The starting design is a 90-residue minibinder that lies against its target, the pilus assembly protein PilZ from Halomonadaceae, mainly through its first helix and fourth strand.

Target sequence: MTGDSMRDTSEKRDFIRMHVDTVIELFEDGSDQRMEGRCVDLSATGMAVEMERELAEGQRVHTSLPSNNPDFPPFETVSSVLRSEPIEGGRWRVGLRIEEVKR

Starting binder: SEERERIFKAAHLYMAQKFAEDNGFEIIKTLFDKNNPRILYVILRDGDKIRPAVIEIDPNNDDVLLTNLDFEYAMQLEEFLKLFKEVEAQ

The two are predicted to dock like this:
């Protein structure tokens, strides 16, 4: 069997690359100050967020990525900061590791 | 682990929904493959058509892929067929 002979998906695969670019809400664990960022990359294990300030490595943050479909809840996480890298315009690219998700 | 699988499935659903929005599709119903959380069977609205499809997270680079679900294969999935019939009745 070439993989799974009951499923012939390799010859029928349409490949369409997703571009993530959405405004999200986030806040540091233990803070009541809400921040806004732009999620520019999302995977099953992490995300990259462009925002106005850096976050400390290891800081736990809460994120909320909105959903435009009422049948699906927003994507809410507790994440940890992997790194903050400066980018143009006094902004920062913050890498997050997803630690938990809410339903 | 169970929590890592929950994270993966939730991320997969969000990415699939965002992918659908970005490409002008509407996801009406979803069903995860019972053994592989990278495989999500969906019923899509594509313009004025309703069709089955598979949205898969590429194991090599985390890209979201849209593949067509073989209709004959989909009919073998009892739960999916039930969902598809429910959508058609609307």
């Amino acid at each position: 069997m070439t993989g799974d002979s009951m499923r012939d998906t390799s010859e029928k695969r349409d490949f369409i690359r997703m571009h993530v670019d959405t405004v999200i809400e986030l806040f540091e664990d233990g803070s009541d100050q809400r921040m806004e960022g732009r999620c520019v990359d999302l995977s099953a294990t992490g995300m990259a967020v462009e925002m106005e300030r850096e976050l400390a490595e290891g800081q736990r943050v809460h994120t909320s990525l909105p959903s435009n479909n009422p049948d699906f809840p927003p994507f809410e996480t507790v994440s940890s900061v992997l790194r903050s890298e400066p980018i143009e315009g006094g902004r920062w690219r913050v890498g997050l590791r997803i630690e938990e998700v809410k339903r | 682990s169970e929590e890592r699988e929950r994270i993966f499935k939730a991320a997969h659903l969000y990415m699939a929904q965002k992918f659908a929005e970005d490409n002008g599709f509407e996801i009406i119903k979803t069903l995860f493959d019972k053994n592989n959380p990278r495989i999500l069977y969906v019923i899509l609205r594509d313009g004025d058509k309703i069709r089955p499809a598979v949205i898969e997270i590429d194991p090599n680079n985390d890209d979201v892929l849209l593949t067509n679900l073989d209709f004959e294969y989909a009919m073998q999935l009892e739960e999916f067929l039930k969902l598809f019939k429910e959508v058609e009745a609307q």

Every structure and effect described here comes from computational prediction, not from measurement.

On the binder's first helix, Ile7, Phe8, Ala10, Ala11 and Tyr14 cover a largely nonpolar target patch that includes Leu42, Ala44, Phe75 and Val101. Farther along, Met15 and Phe19 meet target Met18, while Gln17 and Glu21 hydrogen-bond to the target loop bearing Asn68 and Asn69. The fourth strand runs beside target residues Arg13 through Met18.

When binder edits Ala11 to Val and Val64 to Ile are modeled together, the complex is essentially unaffected. Val11 keeps alanine's contacts with target Ala44 and Phe75 and adds Leu42, while Ile64 stays on target Met18 and gains a backbone hydrogen bond to Ile16. Binder Ala10 and Met15 lose target Phae75 and Ser43 respectively, which may offset the gains. The starting design remains the incumbent, the best so far and the one each new mutant is made from.

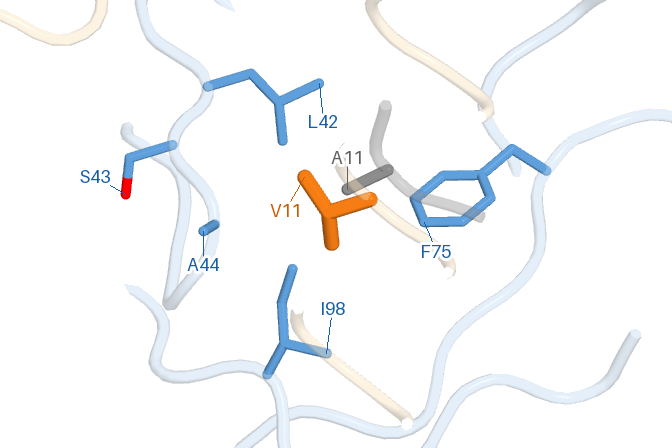
Binder Ala11 to Val, with the old side chain gray, the new one orange, and target residues including Leu42, Ala44 and Phe75 blue. Each close-up shows one of several predicted models, with close polar atoms joined by dashes; the text follows the consensus of the predictions, so the two can differ.

Carrying Leu65 to Gln, the binder probably binds much as the incumbent does. Both side chains rest on target Phe15 from the fourth strand, so this contact seems not to require a wholly nonpolar residue.

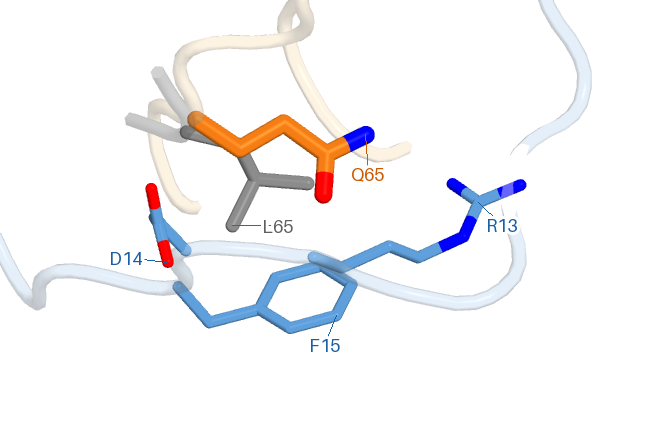
Binder Leu65 to Gln beside target Arg13, Asp14 and Phe15.

Binder Leu65 to Tyr is evaluated for its effect on binding, and the computed call is neutral. Tyrosine also lies against target Phe15, but the aromatic ring finds no new partner, and leucine stays.

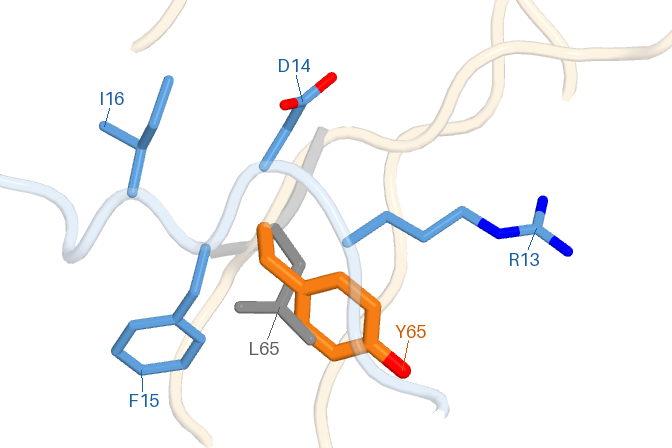
Binder Leu65 to Tyr with target residues Arg13 through Ile16.

Ala11 to Val with Glu21 to Lys, applied to this binder, yields predicted binding on a par with the incumbent's. Valine again reaches target Leu42 as binder Ala10 loses target Phe75. Lys21 gives up glutamate's hydrogen bond to the side chain of target Asn68 but still touches that residue and bonds to its backbone. The charge reversal appears tolerated, though neither edit is kept.

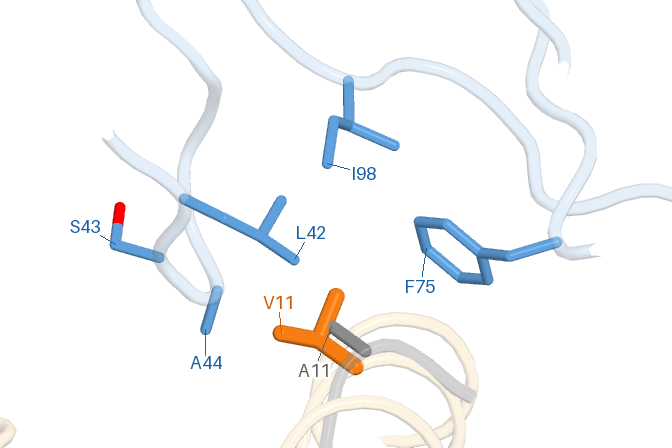
Binder Ala11 to Val among target Leu42, Ser43, Ala44, Phe75 and Ile98.

Under binder edits Ala11 to Gly and Phe19 to Lys, predicted binding is worse. The mutant cannot be placed reliably, so its contacts are unknown. Glycine removes the methyl group that met target Ala44 and Phe75 and tends to weaken helices, while lysine puts a charge where a ring met target Ile16 and Met18. Either could be responsible.

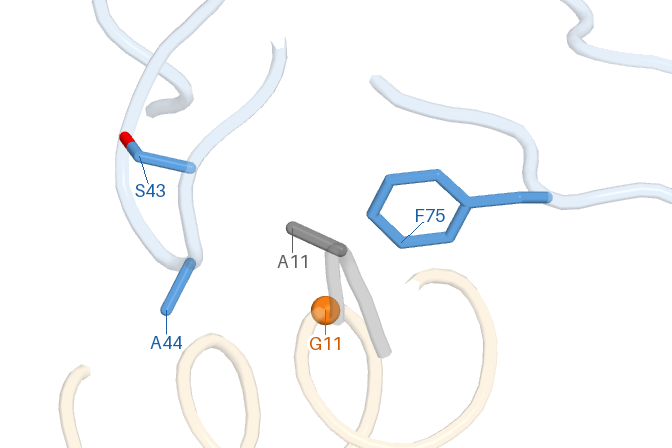
Binder Ala11 to Gly near target Ser43, Ala44 and Phe75.

The binder's Asp22 to Glu mutant is likely to bind about as well as the incumbent. Aspartate only grazes target His19, and the longer glutamate merely brushes Met18 and His19. Keeping the same charge at the rim of the interface plausibly changes little.

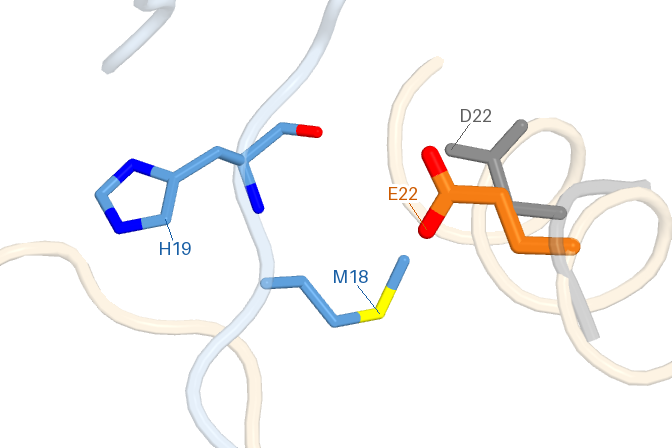
Binder Asp22 to Glu next to target Met18 and His19.

When binder Ala10 to Gln and Phe19 to Lys are modeled, the complex is greatly destabilized. No dependable pose emerges. Glutamine may be too long and polar for alanine's place against target Phe75 and Val101, and lysine again replaces a ring that covered target Ile16 and Met18. Both mutants containing Lys19 fare poorly, which casts suspicion on it without isolating it.

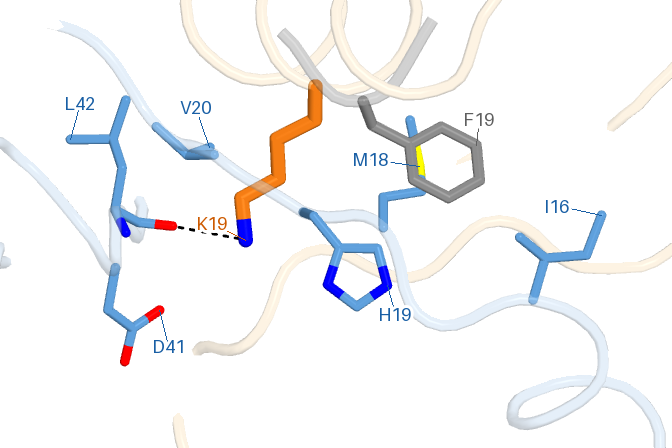
Binder Phe19 to Lys with target residues including Ile16, Met18 and Val20.

With Leu65 to Phe, the binder is probably no different in strength from the incumbent. Where leucine sat against target Phe15, the ring only skims Phe15 and Ile16, and the salt bridge from binder Glu56 to target Arg13 disappears. Neither interaction seems decisive.

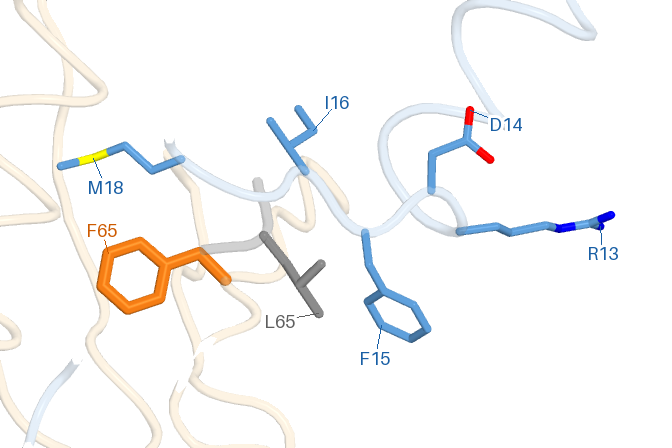
Binder Leu65 to Phe near target Arg13, Phe15 and Ile16.

Binder Tyr14 to His is assessed, and the prediction is unfavorable. Tyrosine lies against target Leu42, Leu65 and Phe75 and hydrogen-bonds to the backbone of Pro66. The mutant has no trustworthy placement, but a smaller, more polar ring would presumably fill that site less well. The starting design is still the incumbent.

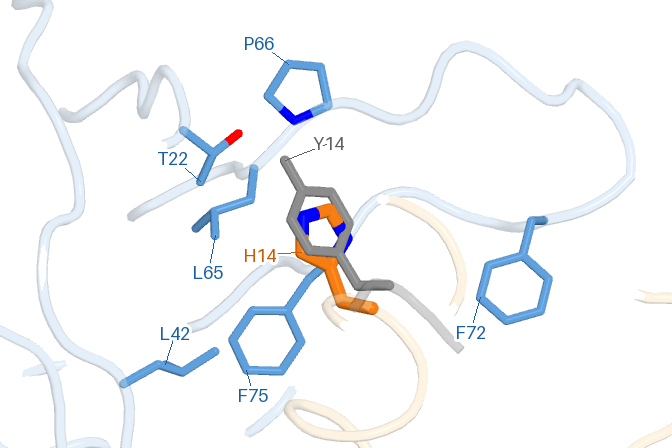
Binder Tyr14 to His among target Leu42, Leu65, Pro66 and Phe75.

Applying Glu3 to Asp and Glu56 to Met to the binder yields much tighter predicted binding. Glu3 only brushed target Glu99 through Val101, and Asp3 makes no lasting contact. On the third strand, Met56 trades the salt bridge with target Arg13 for nonpolar contact with Phe15.

The binder also shifts. Its Met15 gains target Val20, its Gln17 gains target Ser67 and its Ile57 gains target Ala44, while some first-helix contacts with target Glu99, Ser43 and Ile16 lapse. Position 56 looks the likelier cause, but the edits are not tested separately. Both are carried forward in the new incumbent.

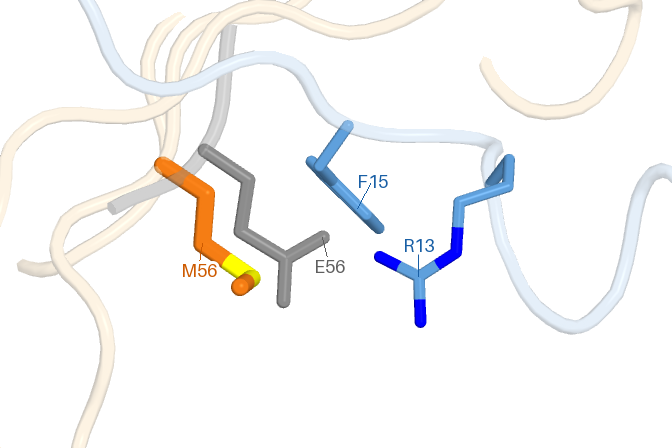
Binder Glu56 to Met beside target Arg13 and Phe15.

Under binder edits Phe8 to Val and Ala10 to Ser, computed binding is far worse. Val8 still meets target Ala44, and Ser10 still meets target Phe75 and Val101, but the pose moves. The newly gained contacts with target Val20 and Ser67 go, as does a hydrogen bond to Asn68, while contacts with Ser43 and Ile16 return. Lost bulk at position 8 or a hydroxyl against a nonpolar surface could each contribute.

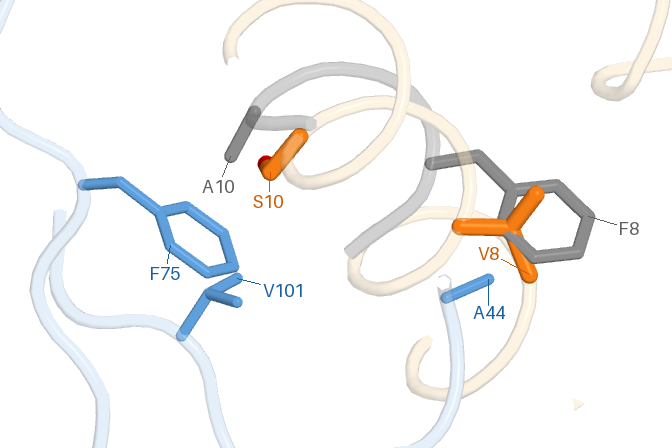
Binder Phe8 to Val and Ala10 to Ser with target Ala44, Phe75 and Val101.

The mutant with binder Phe19 to Gly and Leu66 to Ile is likely to bind far less avidly than the incumbent. Both original side chains touch target Met18, and the backbone of Leu66 pairs with that of target Ile16. Glycine removes the ring altogether, and isoleucine's branching near the backbone might disturb the pairing. Without a reliable structure, these remain guesses.

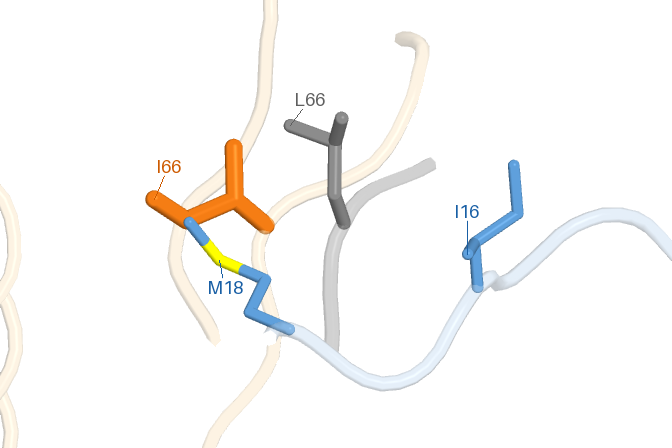
Binder Leu66 to Ile, laid onto the earlier design's pose, with target Ile16 and Met18.

When binder Asp62 to Glu is modeled, the complex is strongly destabilized. Aspartate pairs backbone to backbone with target Ala44 and hydrogen-bonds to Thr45, whereas glutamate hardly touches either. The pose shifts, and binder Ile57 loses target Ala44, binder Asp63 loses its packing against target Arg17, and binder Val64 loses its backbone bond to target Met18. Since the charge is unchanged, the extra methylene probably upsets the fit of the strand.

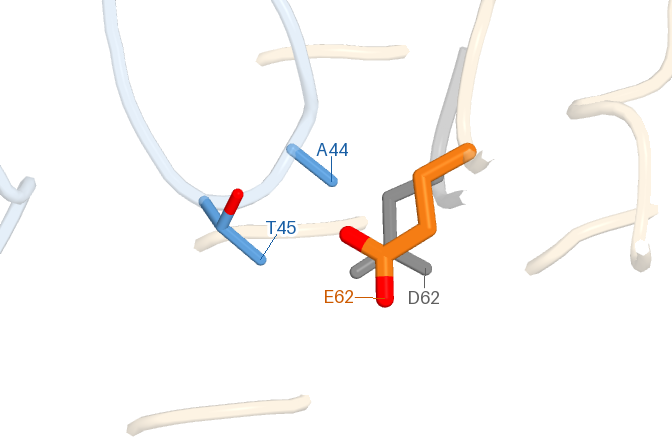
Binder Asp62 to Glu beside target Ala44 and Thr45.

Carrying Leu13 to Tyr, the binder is probably weaker than the incumbent. Tyrosine keeps leucine's contact with target Phe72, adds Asn69 and hydrogen-bonds to Ser67, so the local contacts do not explain the loss. The binder adopts a different pose, which may suit the rest of the interface less well.

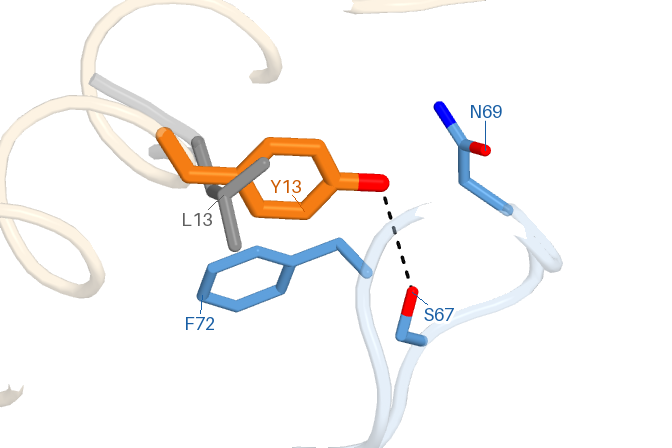
Binder Leu13 to Tyr, with the old binder laid onto the new pose, near target Ser67, Asn69 and Phe72.

Binder Ala11 to Leu is evaluated, and the predicted effect on binding is strongly favorable. Leucine retains target Ala44 and Phe75 and extends to Leu42 and Ser43. Binder Arg4 now hydrogen-bonds to the backbone of target Ala44, and binder Ile7 and Asp62 close around that same residue, though the fourth strand sheds some packing on target Thr45 and Ser43.

Alanine apparently left a nonpolar hollow unfilled. Valine, tried alongside other edits in the earlier pose, may have been too short, and it is less suited to a helix. This mutant becomes the incumbent.

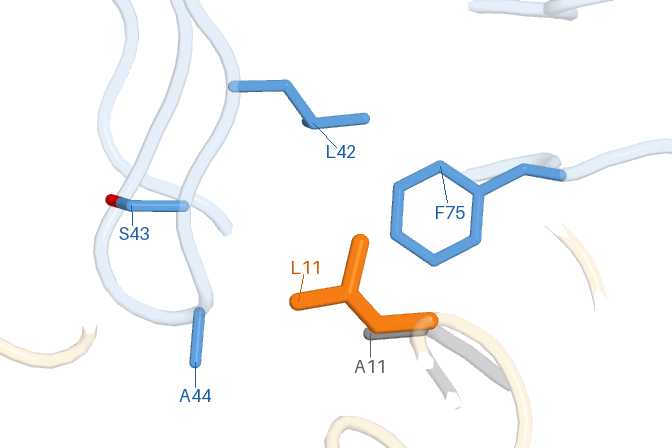
Binder Ala11 to Leu among target Leu42, Ser43, Ala44 and Phe75.

Under binder Tyr14 to Trp, expected binding is about the same. Tryptophan keeps target Leu42, Leu65 and Phe75, adds Val20, Thr22 and Pro74, and hydrogen-bonds to the target backbone at Leu65 and Pro66. Together with the histidine result, this suggests that the site needs a large aromatic and that tyrosine already suffices. Tyrosine stays.

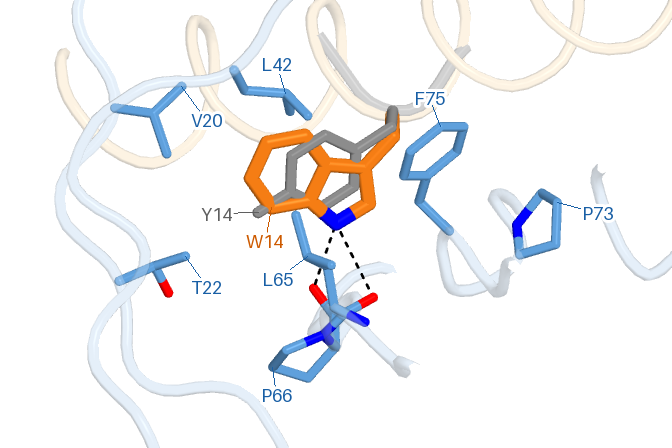
Binder Tyr14 to Trp with target residues including Val20, Leu42, Leu65, Pro66 and Phe75.

Ile7 to Leu with Leu77 to Gly, applied to the binder, yields a predicted equivalent of the incumbent. Leu7 keeps target Ala44, Ile98 and Val101 and adds Phe75, while Gly77, in a loop, forfeits only faint contact with target Asp4 and Met6. Binder Arg6 engages target Val101 as binder Ala10 leaves it, and the bond from binder Arg4 to target Ala44 is lost. The exchanges may cancel, and neither edit is retained.

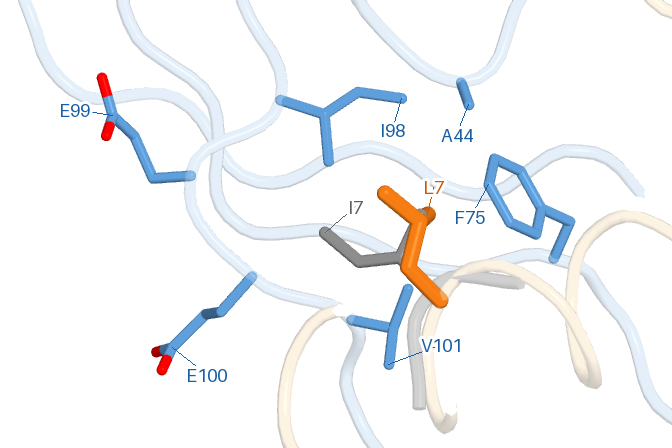
Binder Ile7 to Leu near target Ala44, Phe75, Ile98 and Val101.

The mutant with binder Leu11 to Gln and Ile27 to Val is likely to bind much less avidly than the incumbent. Gln11 still touches target Leu42, Ala44 and Phe75 and bonds to the backbone of Ser43, and Val27 stays on target Phe72. However, binder Arg4 and Ile7 lose target Ala44, and binder Leu13 loses target Phe72. Burying a polar amide in the hollow is a plausible cost, although the smaller residue at position 27 may share the blame.

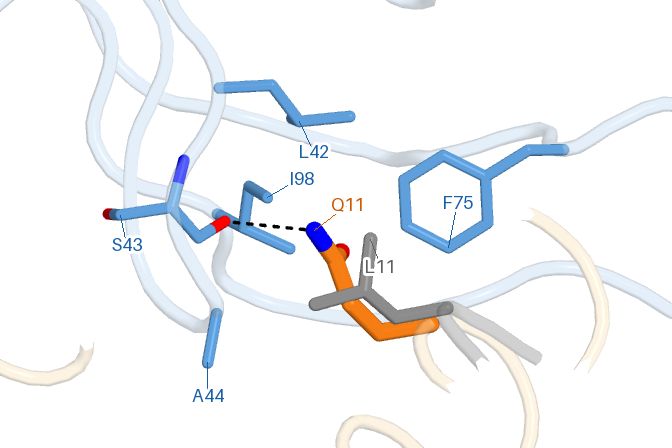
Binder Leu11 to Gln among target Leu42, Ser43, Ala44 and Phe75.

The best design overall carries Glu3 to Asp, Ala11 to Leu and Glu56 to Met. It is predicted to bind far better than the starting design, with a confidently modeled interface.

Final binder: SEDRERIFKALHLYMAQKFAEDNGFEIIKTLFDKNNPRILYVILRDGDKIRPAVIMIDPNNDDVLLTNLDFEYAMQLEEFLKLFKEVEAQ

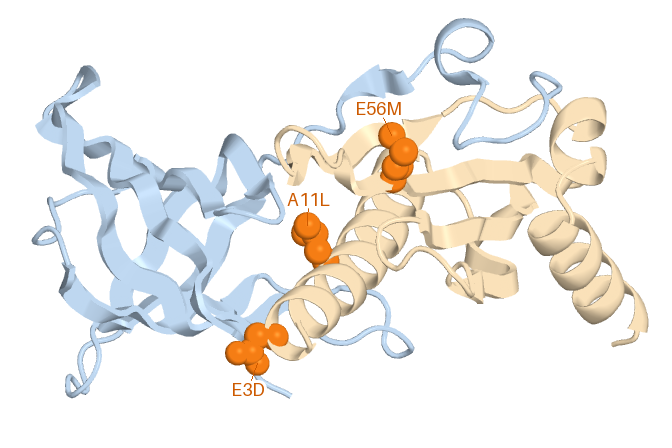
The whole final complex, with the target pale blue, the binder pale orange and the side chains that differ from the start as orange spheres.

The predictions favor a helix that presents nonpolar side chains to the target surface around Leu42, Ala44, Phe75 and Val101. Leucine at binder position 11 is the one gain traced to a single edit, and position 14 does best with tyrosine or tryptophan. Binder Phe8, Ala10 and Phe19 are worth keeping, and position 7 accepts isoleucine or leucine, though this evidence comes from paired edits.

They also favor a binder strand whose backbone pairs with target Ile16 and Met18, with binder Asp62 held against target Ala44 and Thr45. Binder Met56 and Asp3 help as a pair, perhaps by changing how the binder sits, since neither is among the final contacts. Binder positions 21, 22 and 65 tolerate the substitutions tried.

In the binder, the predictions argue against lengthening Asp62, or placing tyrosine at position 13 or histidine at 14. Less directly, they discourage glycine or polar side chains on the helix face that meets target Met18 and Phe75, where well-fitted nonpolar residues appear to serve best.